Client: The target is S-adenosylmethionine decarboxylase proenzyme: MTNALGRHVLLEFYGCPPETLTSTDYVEDVLVGAARVSNAHIVNHLFHQFLPYGVSGVVVIEESHYTIHTWPEHGYAAIDLFTCSDDVDVEVAIQYLKDHFKPSKIEKVEVDRGVNFKLEAV

The starting nanobody, numbered sequentially along its chain, is: QVQLQESGGGLVQAGGSLRLSCAASERLDNIYKMGWFRQGPGKEREFAAAIRLFTGSTYYADSVKGRFTISRDNDKNTVYLQMNSLKPDDTAVYYCAASLAPSFGSPEDEEAYDYWGQGTQVTVSS

Consultant: All structures and outcomes here are computed predictions, with nothing measured in a lab.

Client: The first variant is T55->N/S103->M. Binder T55, in CDR2, rests against target E28 and H45, while S103, in CDR3, grazes target Y26. Is this variant worse at binding than the starting design?

Consultant: Yes, it is predicted to be worse, so the start remains the working design. No reliable pose emerges, which leaves no new contacts to interpret, and either substitution could be responsible.

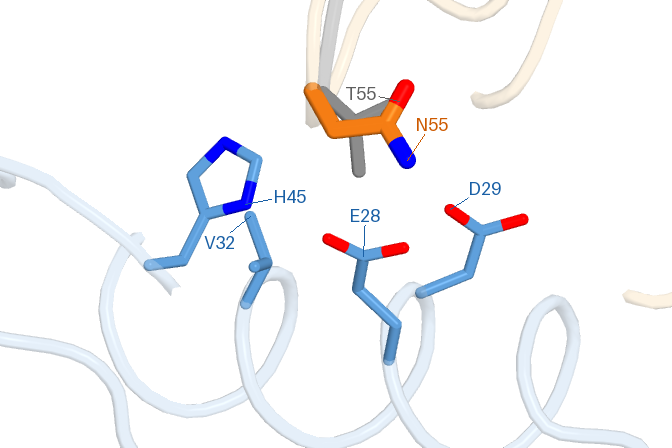
T55->N is overlaid on the earlier design's pose near target E28 and H45, with the old side chain gray, the new one orange and target residues blue. Throughout, dashed lines are the polar contacts of just the one model drawn; some don't hold up in repeat predictions, and the text doesn't count them.

Client: Binder D29, in CDR1, brushes target R36, and P102, in CDR3, lies against target Y26, D29 and H100. What does D29->S/P102->R do to binding?

Consultant: It weakens predicted binding and is dropped. The variant cannot be placed with confidence. A long, charged arginine may fit poorly where a compact proline sits, though its effect cannot be separated from the serine's.

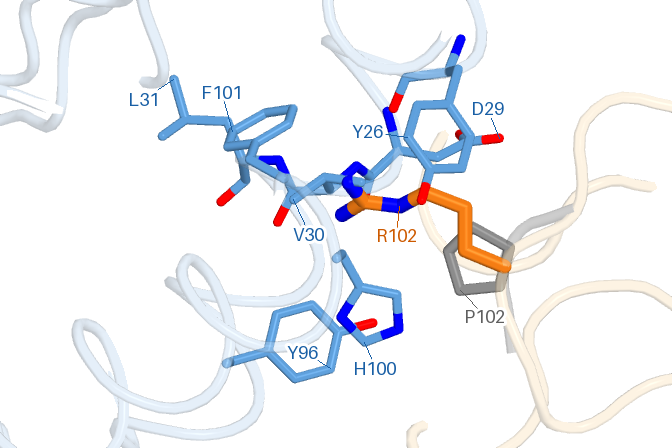
P102->R is overlaid on the earlier design's pose among target Y26, D29, V30, Y96 and H100.

Client: Binder F104, in CDR3, contacts target E19, T20 and Y26. Is it true that F104->L would leave binding unaffected?

Consultant: No, binding is expected to rise, and L104 joins the working design. Leucine meets the same target residues, so the contacts alone don't explain the gain. A smaller, nonaromatic hydrophobic side chain may settle more easily against this helical surface.

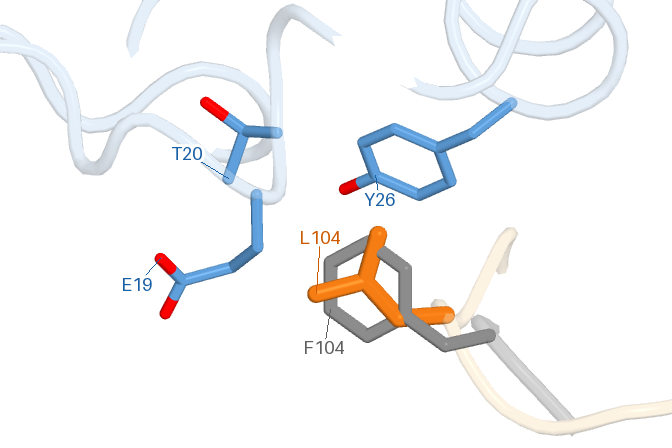
F104->L is shown beside target E19, T20 and Y26.

Client: Binder R52, in CDR2, forms salt bridges with target D25, E28 and D29, and S103 skims target Y26. Is the R52->Y/S103->L variant worse at binding than the working design?

Consultant: Yes, far worse in the prediction, so it is set aside. There is no dependable pose, but neutral tyrosine cannot replace arginine's charge pairing with that acidic cluster. That is the likely cause, although the larger residue at 103 may contribute.

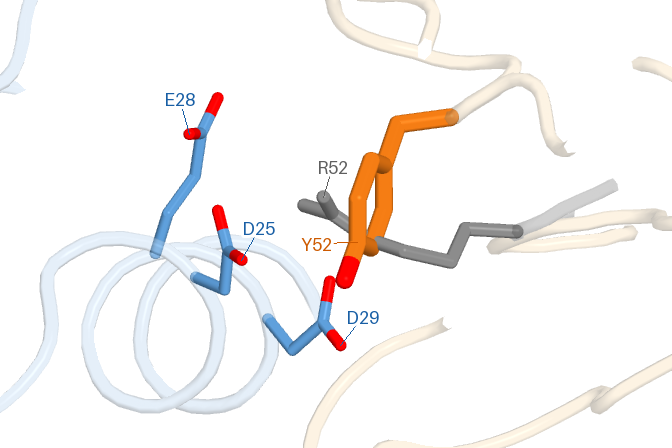
R52->Y is shown with target D25, E28 and D29.

Client: Binder Y32, in CDR1, leans on target D29 and hydrogen-bonds to it. Binder T55 touches target E28, V32 and H45. What does Y32->V/T55->V do to binding?

Consultant: It greatly strengthens predicted binding, and both valines are carried forward. Binder V32 still touches target D29, without the hydrogen bond, and V55 lies against target E28 and H45. Valine has threonine's branched shape with a methyl in place of the hydroxyl. Compact nonpolar packing may suit these spots, but neither substitution can take the credit alone.

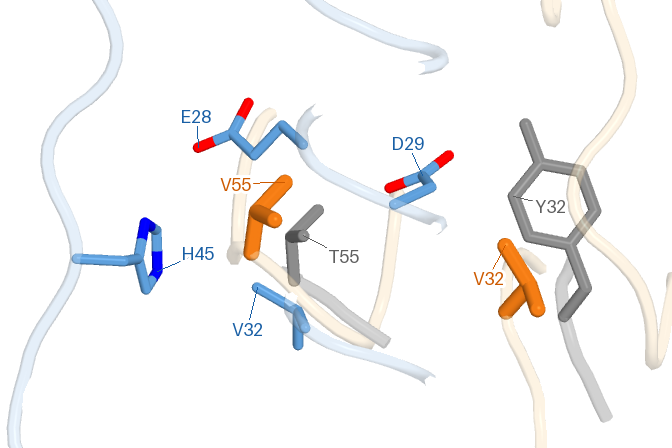
Y32->V/T55->V is shown with target E28, D29, V32 and H45.

Client: In CDR3, binder S103 only grazes target Y26, and G105 has no lasting contact with the target. Would S103->T/G105->P leave binding unaffected?

Consultant: No, modelled binding rises, and the working design takes both. T103 remains in faint contact with target Y26 and P105 has no steady partner, so the contacts don't account for it. Proline restricts the backbone far more than glycine, and threonine somewhat more than serine, so the pair might steady the loop carrying P102 and L104.

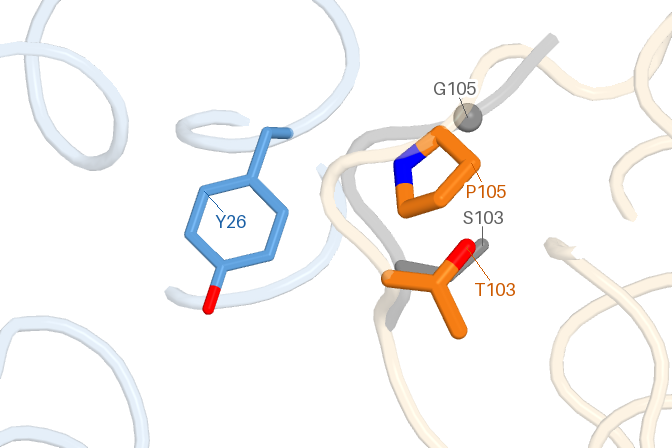
S103->T/G105->P is shown near target Y26.

Client: Binder A101, also in CDR3, just reaches target H100, while P102 nestles among target Y26, D29, V30, Y96 and H100. Does A101->W/P102->Q bind worse than the working design?

Consultant: Yes, it is predicted to be far worse and is not kept. W101 finds no stable contact. Q102 touches target D29 and H100, hydrogen-bonding to the backbone of that D29 and to target Y96, but loses the packing against Y26 and V30. Binder V32 also loses its packing against target D29. The new hydrogen bonds apparently fail to repay the lost fit, though the bulky tryptophan may also disturb the loop.

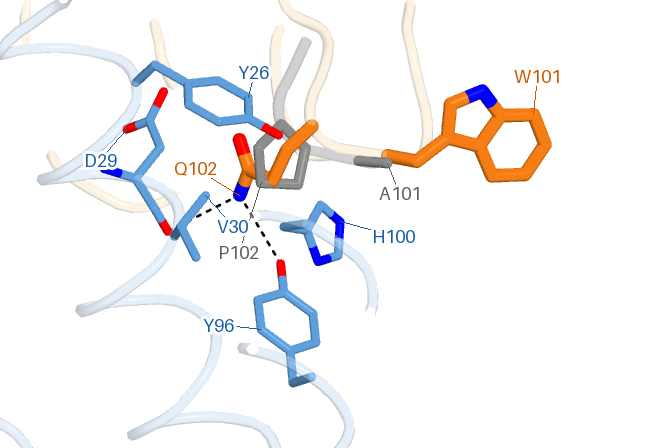
A101->W/P102->Q is shown among target Y26, D29, V30, Y96 and H100.

Client: Binder T103 makes only glancing contact with target Y26. What does T103->F do to binding?

Consultant: It sharply weakens computed binding, so threonine stays. Phenylalanine touches Y26 just as lightly, leaving the drop unexplained by contacts. Perhaps a large ring here changes how the loop presents its neighbors. A position can matter even when it hardly meets the target.

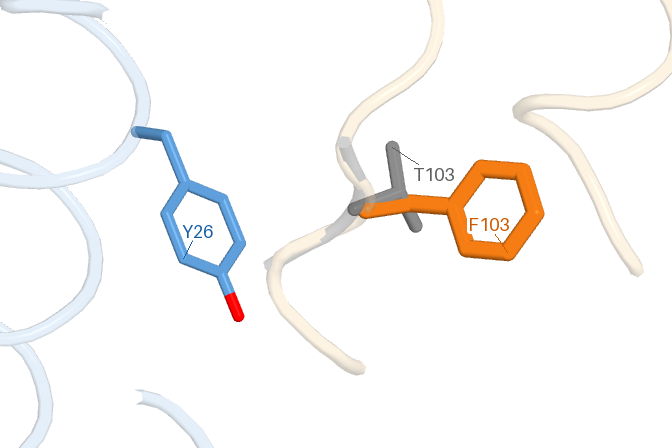
T103->F is shown beside target Y26.

Client: In CDR2, binder F54 covers target V32, G33 and R36, and V55 meets target E28, V32 and H45. Is it true that F54->D/V55->T would leave binding unaffected?

Consultant: No, binding is expected to drop steeply, and the variant is discarded. No trustworthy pose is available. Target G33 has no side chain, which plausibly leaves room for a ring to lie on the helix. Aspartate would give up that cover and add negative charge near an acidic surface, while threonine makes position 55 more polar again.

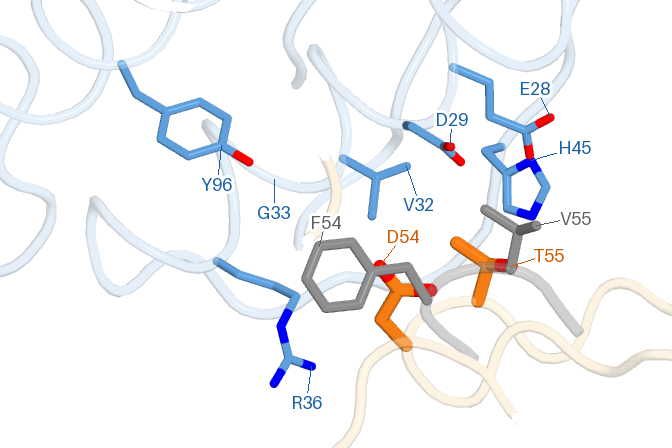
F54->D/V55->T is shown with target E28, V32, G33, R36 and H45.

Client: Binder N30, in CDR1, brushes target R36, and L104 sits against target E19, T20 and Y26. Is the N30->G/L104->Y variant worse at binding than the working design?

Consultant: Yes, it is modelled as worse, so neither substitution is retained. Both new residues keep the old contacts, which therefore offer no explanation. The result fits the earlier preference for leucine over an aromatic ring at 104, although glycine could also loosen CDR1.

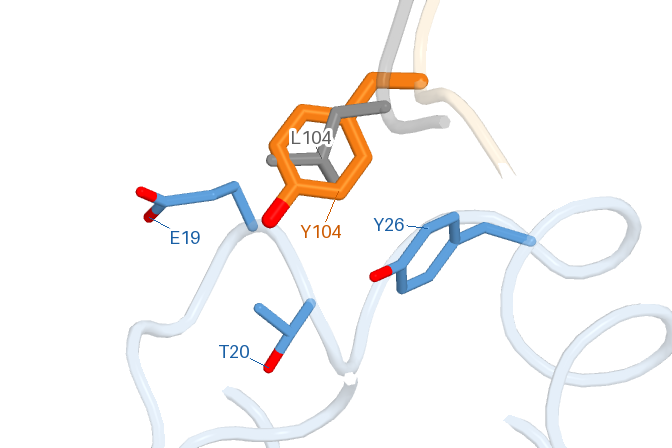
L104->Y is shown beside target E19, T20 and Y26.

Client: With binder F54 on target V32, G33 and R36, and L104 on target E19, T20 and Y26, what does F54->Y/L104->F do to binding?

Consultant: It weakens predicted binding, and the working design stands. Each ring meets the same partners as the residue it replaces. Restoring F104 undoes a substitution that helps on its own, which may be enough to explain the loss. The effect of tyrosine's hydroxyl at 54 remains uncertain.

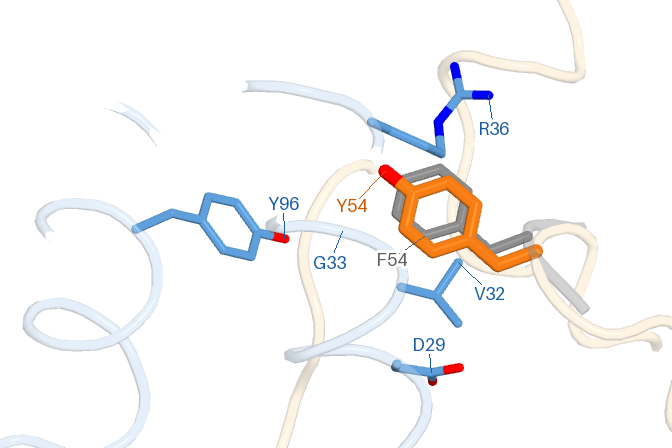
F54->Y is shown with target V32, G33 and R36.

Client: Binder N30 has just that light touch on target R36. Is it true that N30->V would leave binding unaffected?

Consultant: Yes, predicted binding is essentially unchanged, and N30 stays. The valine has no persistent target contact. A backbone hydrogen bond to target R36 is lost at binder D29 and gained at binder F54, so the two changes may offset each other.

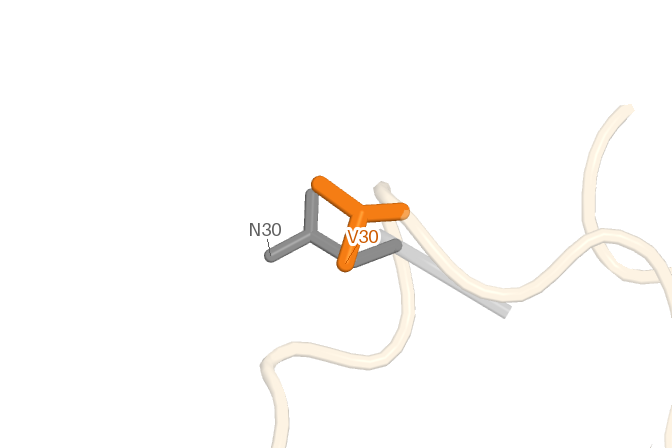
N30->V is shown with no target residue close enough to be drawn.

Client: Binder T103 skims target Y26, while L104 presses against target E19, T20 and Y26. Is T103->S/L104->F worse at binding than the working design?

Consultant: Yes, it is computed to be worse, so T103 and L104 remain. The contacts are unchanged and give no reason. Once again an aromatic residue at 104 accompanies a loss, which suggests a preference of shape there. The serine's share is unknown.

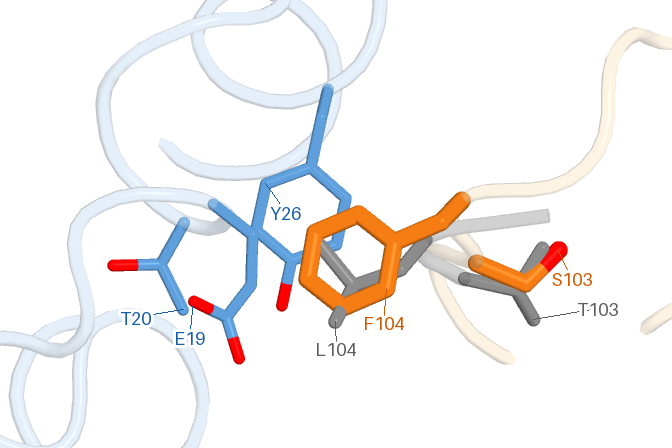
T103->S/L104->F is shown with target E19, T20 and Y26.

Client: Binder F54 lies over target V32, G33 and R36, and P102 contacts target Y26, D29, V30, Y96 and H100. What does F54->W/P102->V do to binding?

Consultant: It strengthens modelled binding, and both substitutions enter the working design. W54 keeps the same partners. V102 retains target Y26, D29 and H100 but gives up V30 and Y96, and binder V32 eases away from target D29. The broader tryptophan ring may cover its patch better, or valine may sit more comfortably at 102. Either way, touching more residues is no guarantee of a better fit.

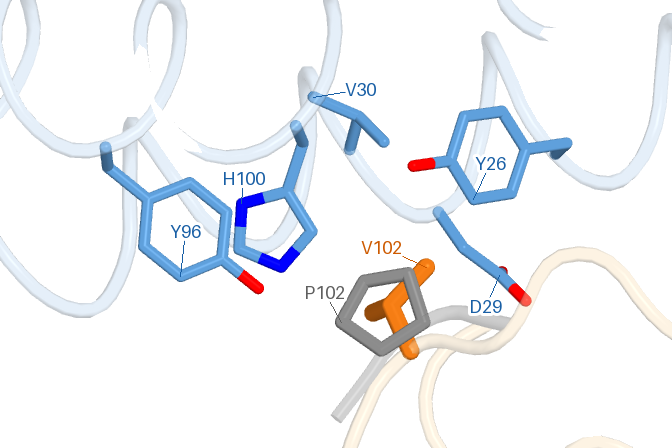
P102->V is shown among target Y26, D29, V30, Y96 and H100.

Client: Binder V32 now only grazes target D29. Would V32->S leave binding unaffected?

Consultant: No, binding is predicted to drop, so valine is kept. Serine makes no steady target contact, and binder W54 loses its contact with the target's own V32. This suggests that the binder's valine helps position the neighboring loop in a way a small polar residue cannot.

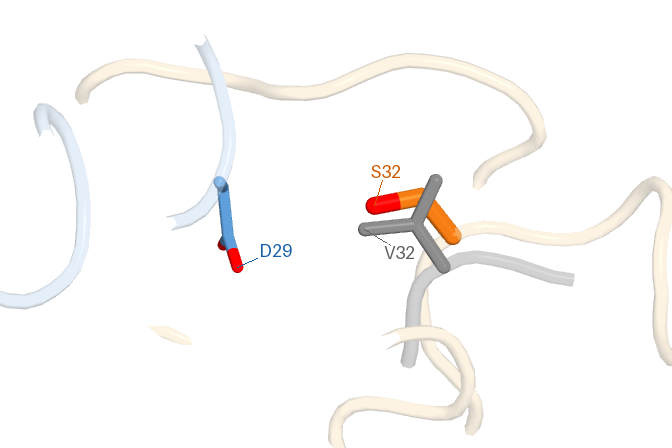
V32->S is shown near target D29.

Client: Binder V55 rests on target E28 and H45, and V102 on target Y26, D29 and H100. Is the V55->L/V102->I variant worse at binding than the working design?

Consultant: Yes, far worse by prediction, and both valines stay. L55 adds target V32 to its contacts, while I102 gains target V30 and Y96 but loses H100. Each side chain grows by only one carbon, so the fit appears tight at one or both sites. Crowding or the loss of H100 could be responsible.

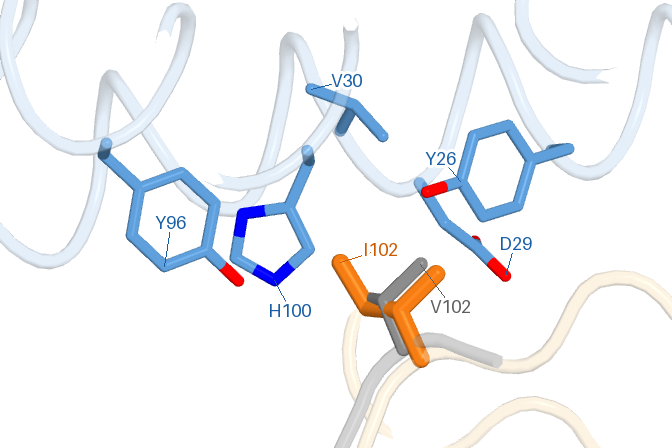
V102->I is shown among target Y26, D29, V30, Y96 and H100.

Client: Binder V32 lightly touches target D29, and V55 meets target E28 and H45. What does V32->D/V55->L do to binding?

Consultant: It greatly weakens expected binding and is not adopted. The pose is too uncertain to read. Aspartate near target D29 would plausibly be repelled, and L55 also appears in the previous large loss, so either or both may be at fault.

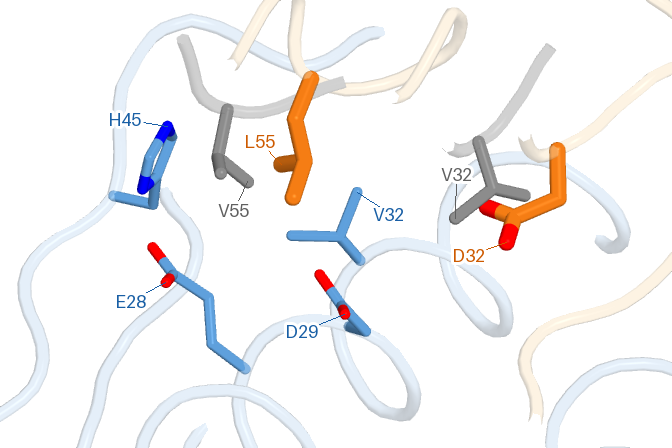
V32->D/V55->L is shown with target E28, D29, V32 and H45.

Client: Which design is best overall?

Consultant: The one carrying Y32->V/F54->W/T55->V/P102->V/S103->T/F104->L/G105->P. It is predicted to bind far better than the start, with a confidently modelled interface. Its sequence is: QVQLQESGGGLVQAGGSLRLSCAASERLDNIVKMGWFRQGPGKEREFAAAIRLWVGSTYYADSVKGRFTISRDNDKNTVYLQMNSLKPDDTAVYYCAASLAVTLPSPEDEEAYDYWGQGTQVTVSS

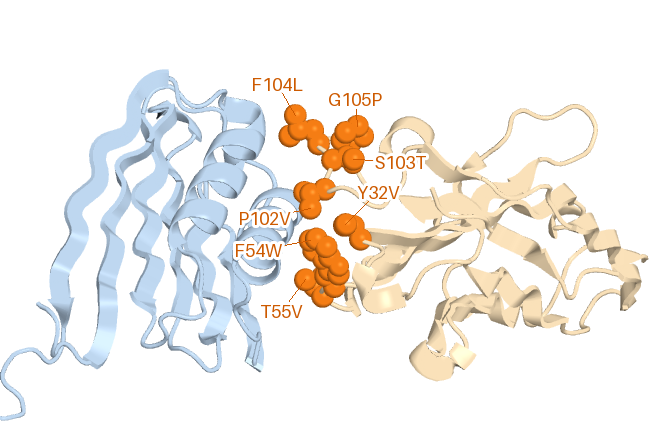
The final complex is shown with the target pale blue, the binder pale orange and the side chains that differ from the start as orange spheres.

Client: What does this target want from a binder?

Consultant: The predictions favor a positive charge facing the acidic helix, surrounded by closely fitted nonpolar side chains. Binder R52 pairs with target D25, E28 and D29. Binder Y59 adds a hydrogen bond to target D25, and the backbone of binder D29 adds one to target R36.

For packing, they favor a broad aromatic residue at 54 over target V32, G33 and R36, and valine at 55 against target E28 and H45. In CDR3, they favor a compact residue such as valine at 102 against target Y26, D29 and H100, and leucine at 104 against target E19, T20 and Y26. Binder V32 and the T103 and P105 pair seem to help indirectly.

They disfavor aromatic rings at 103 or 104 and serine at 32. With less certainty, because these substitutions come in pairs, they also argue against removing R52, placing acidic residues at 32 or 54, putting long polar side chains at 102, and enlarging the valines at 55 and 102.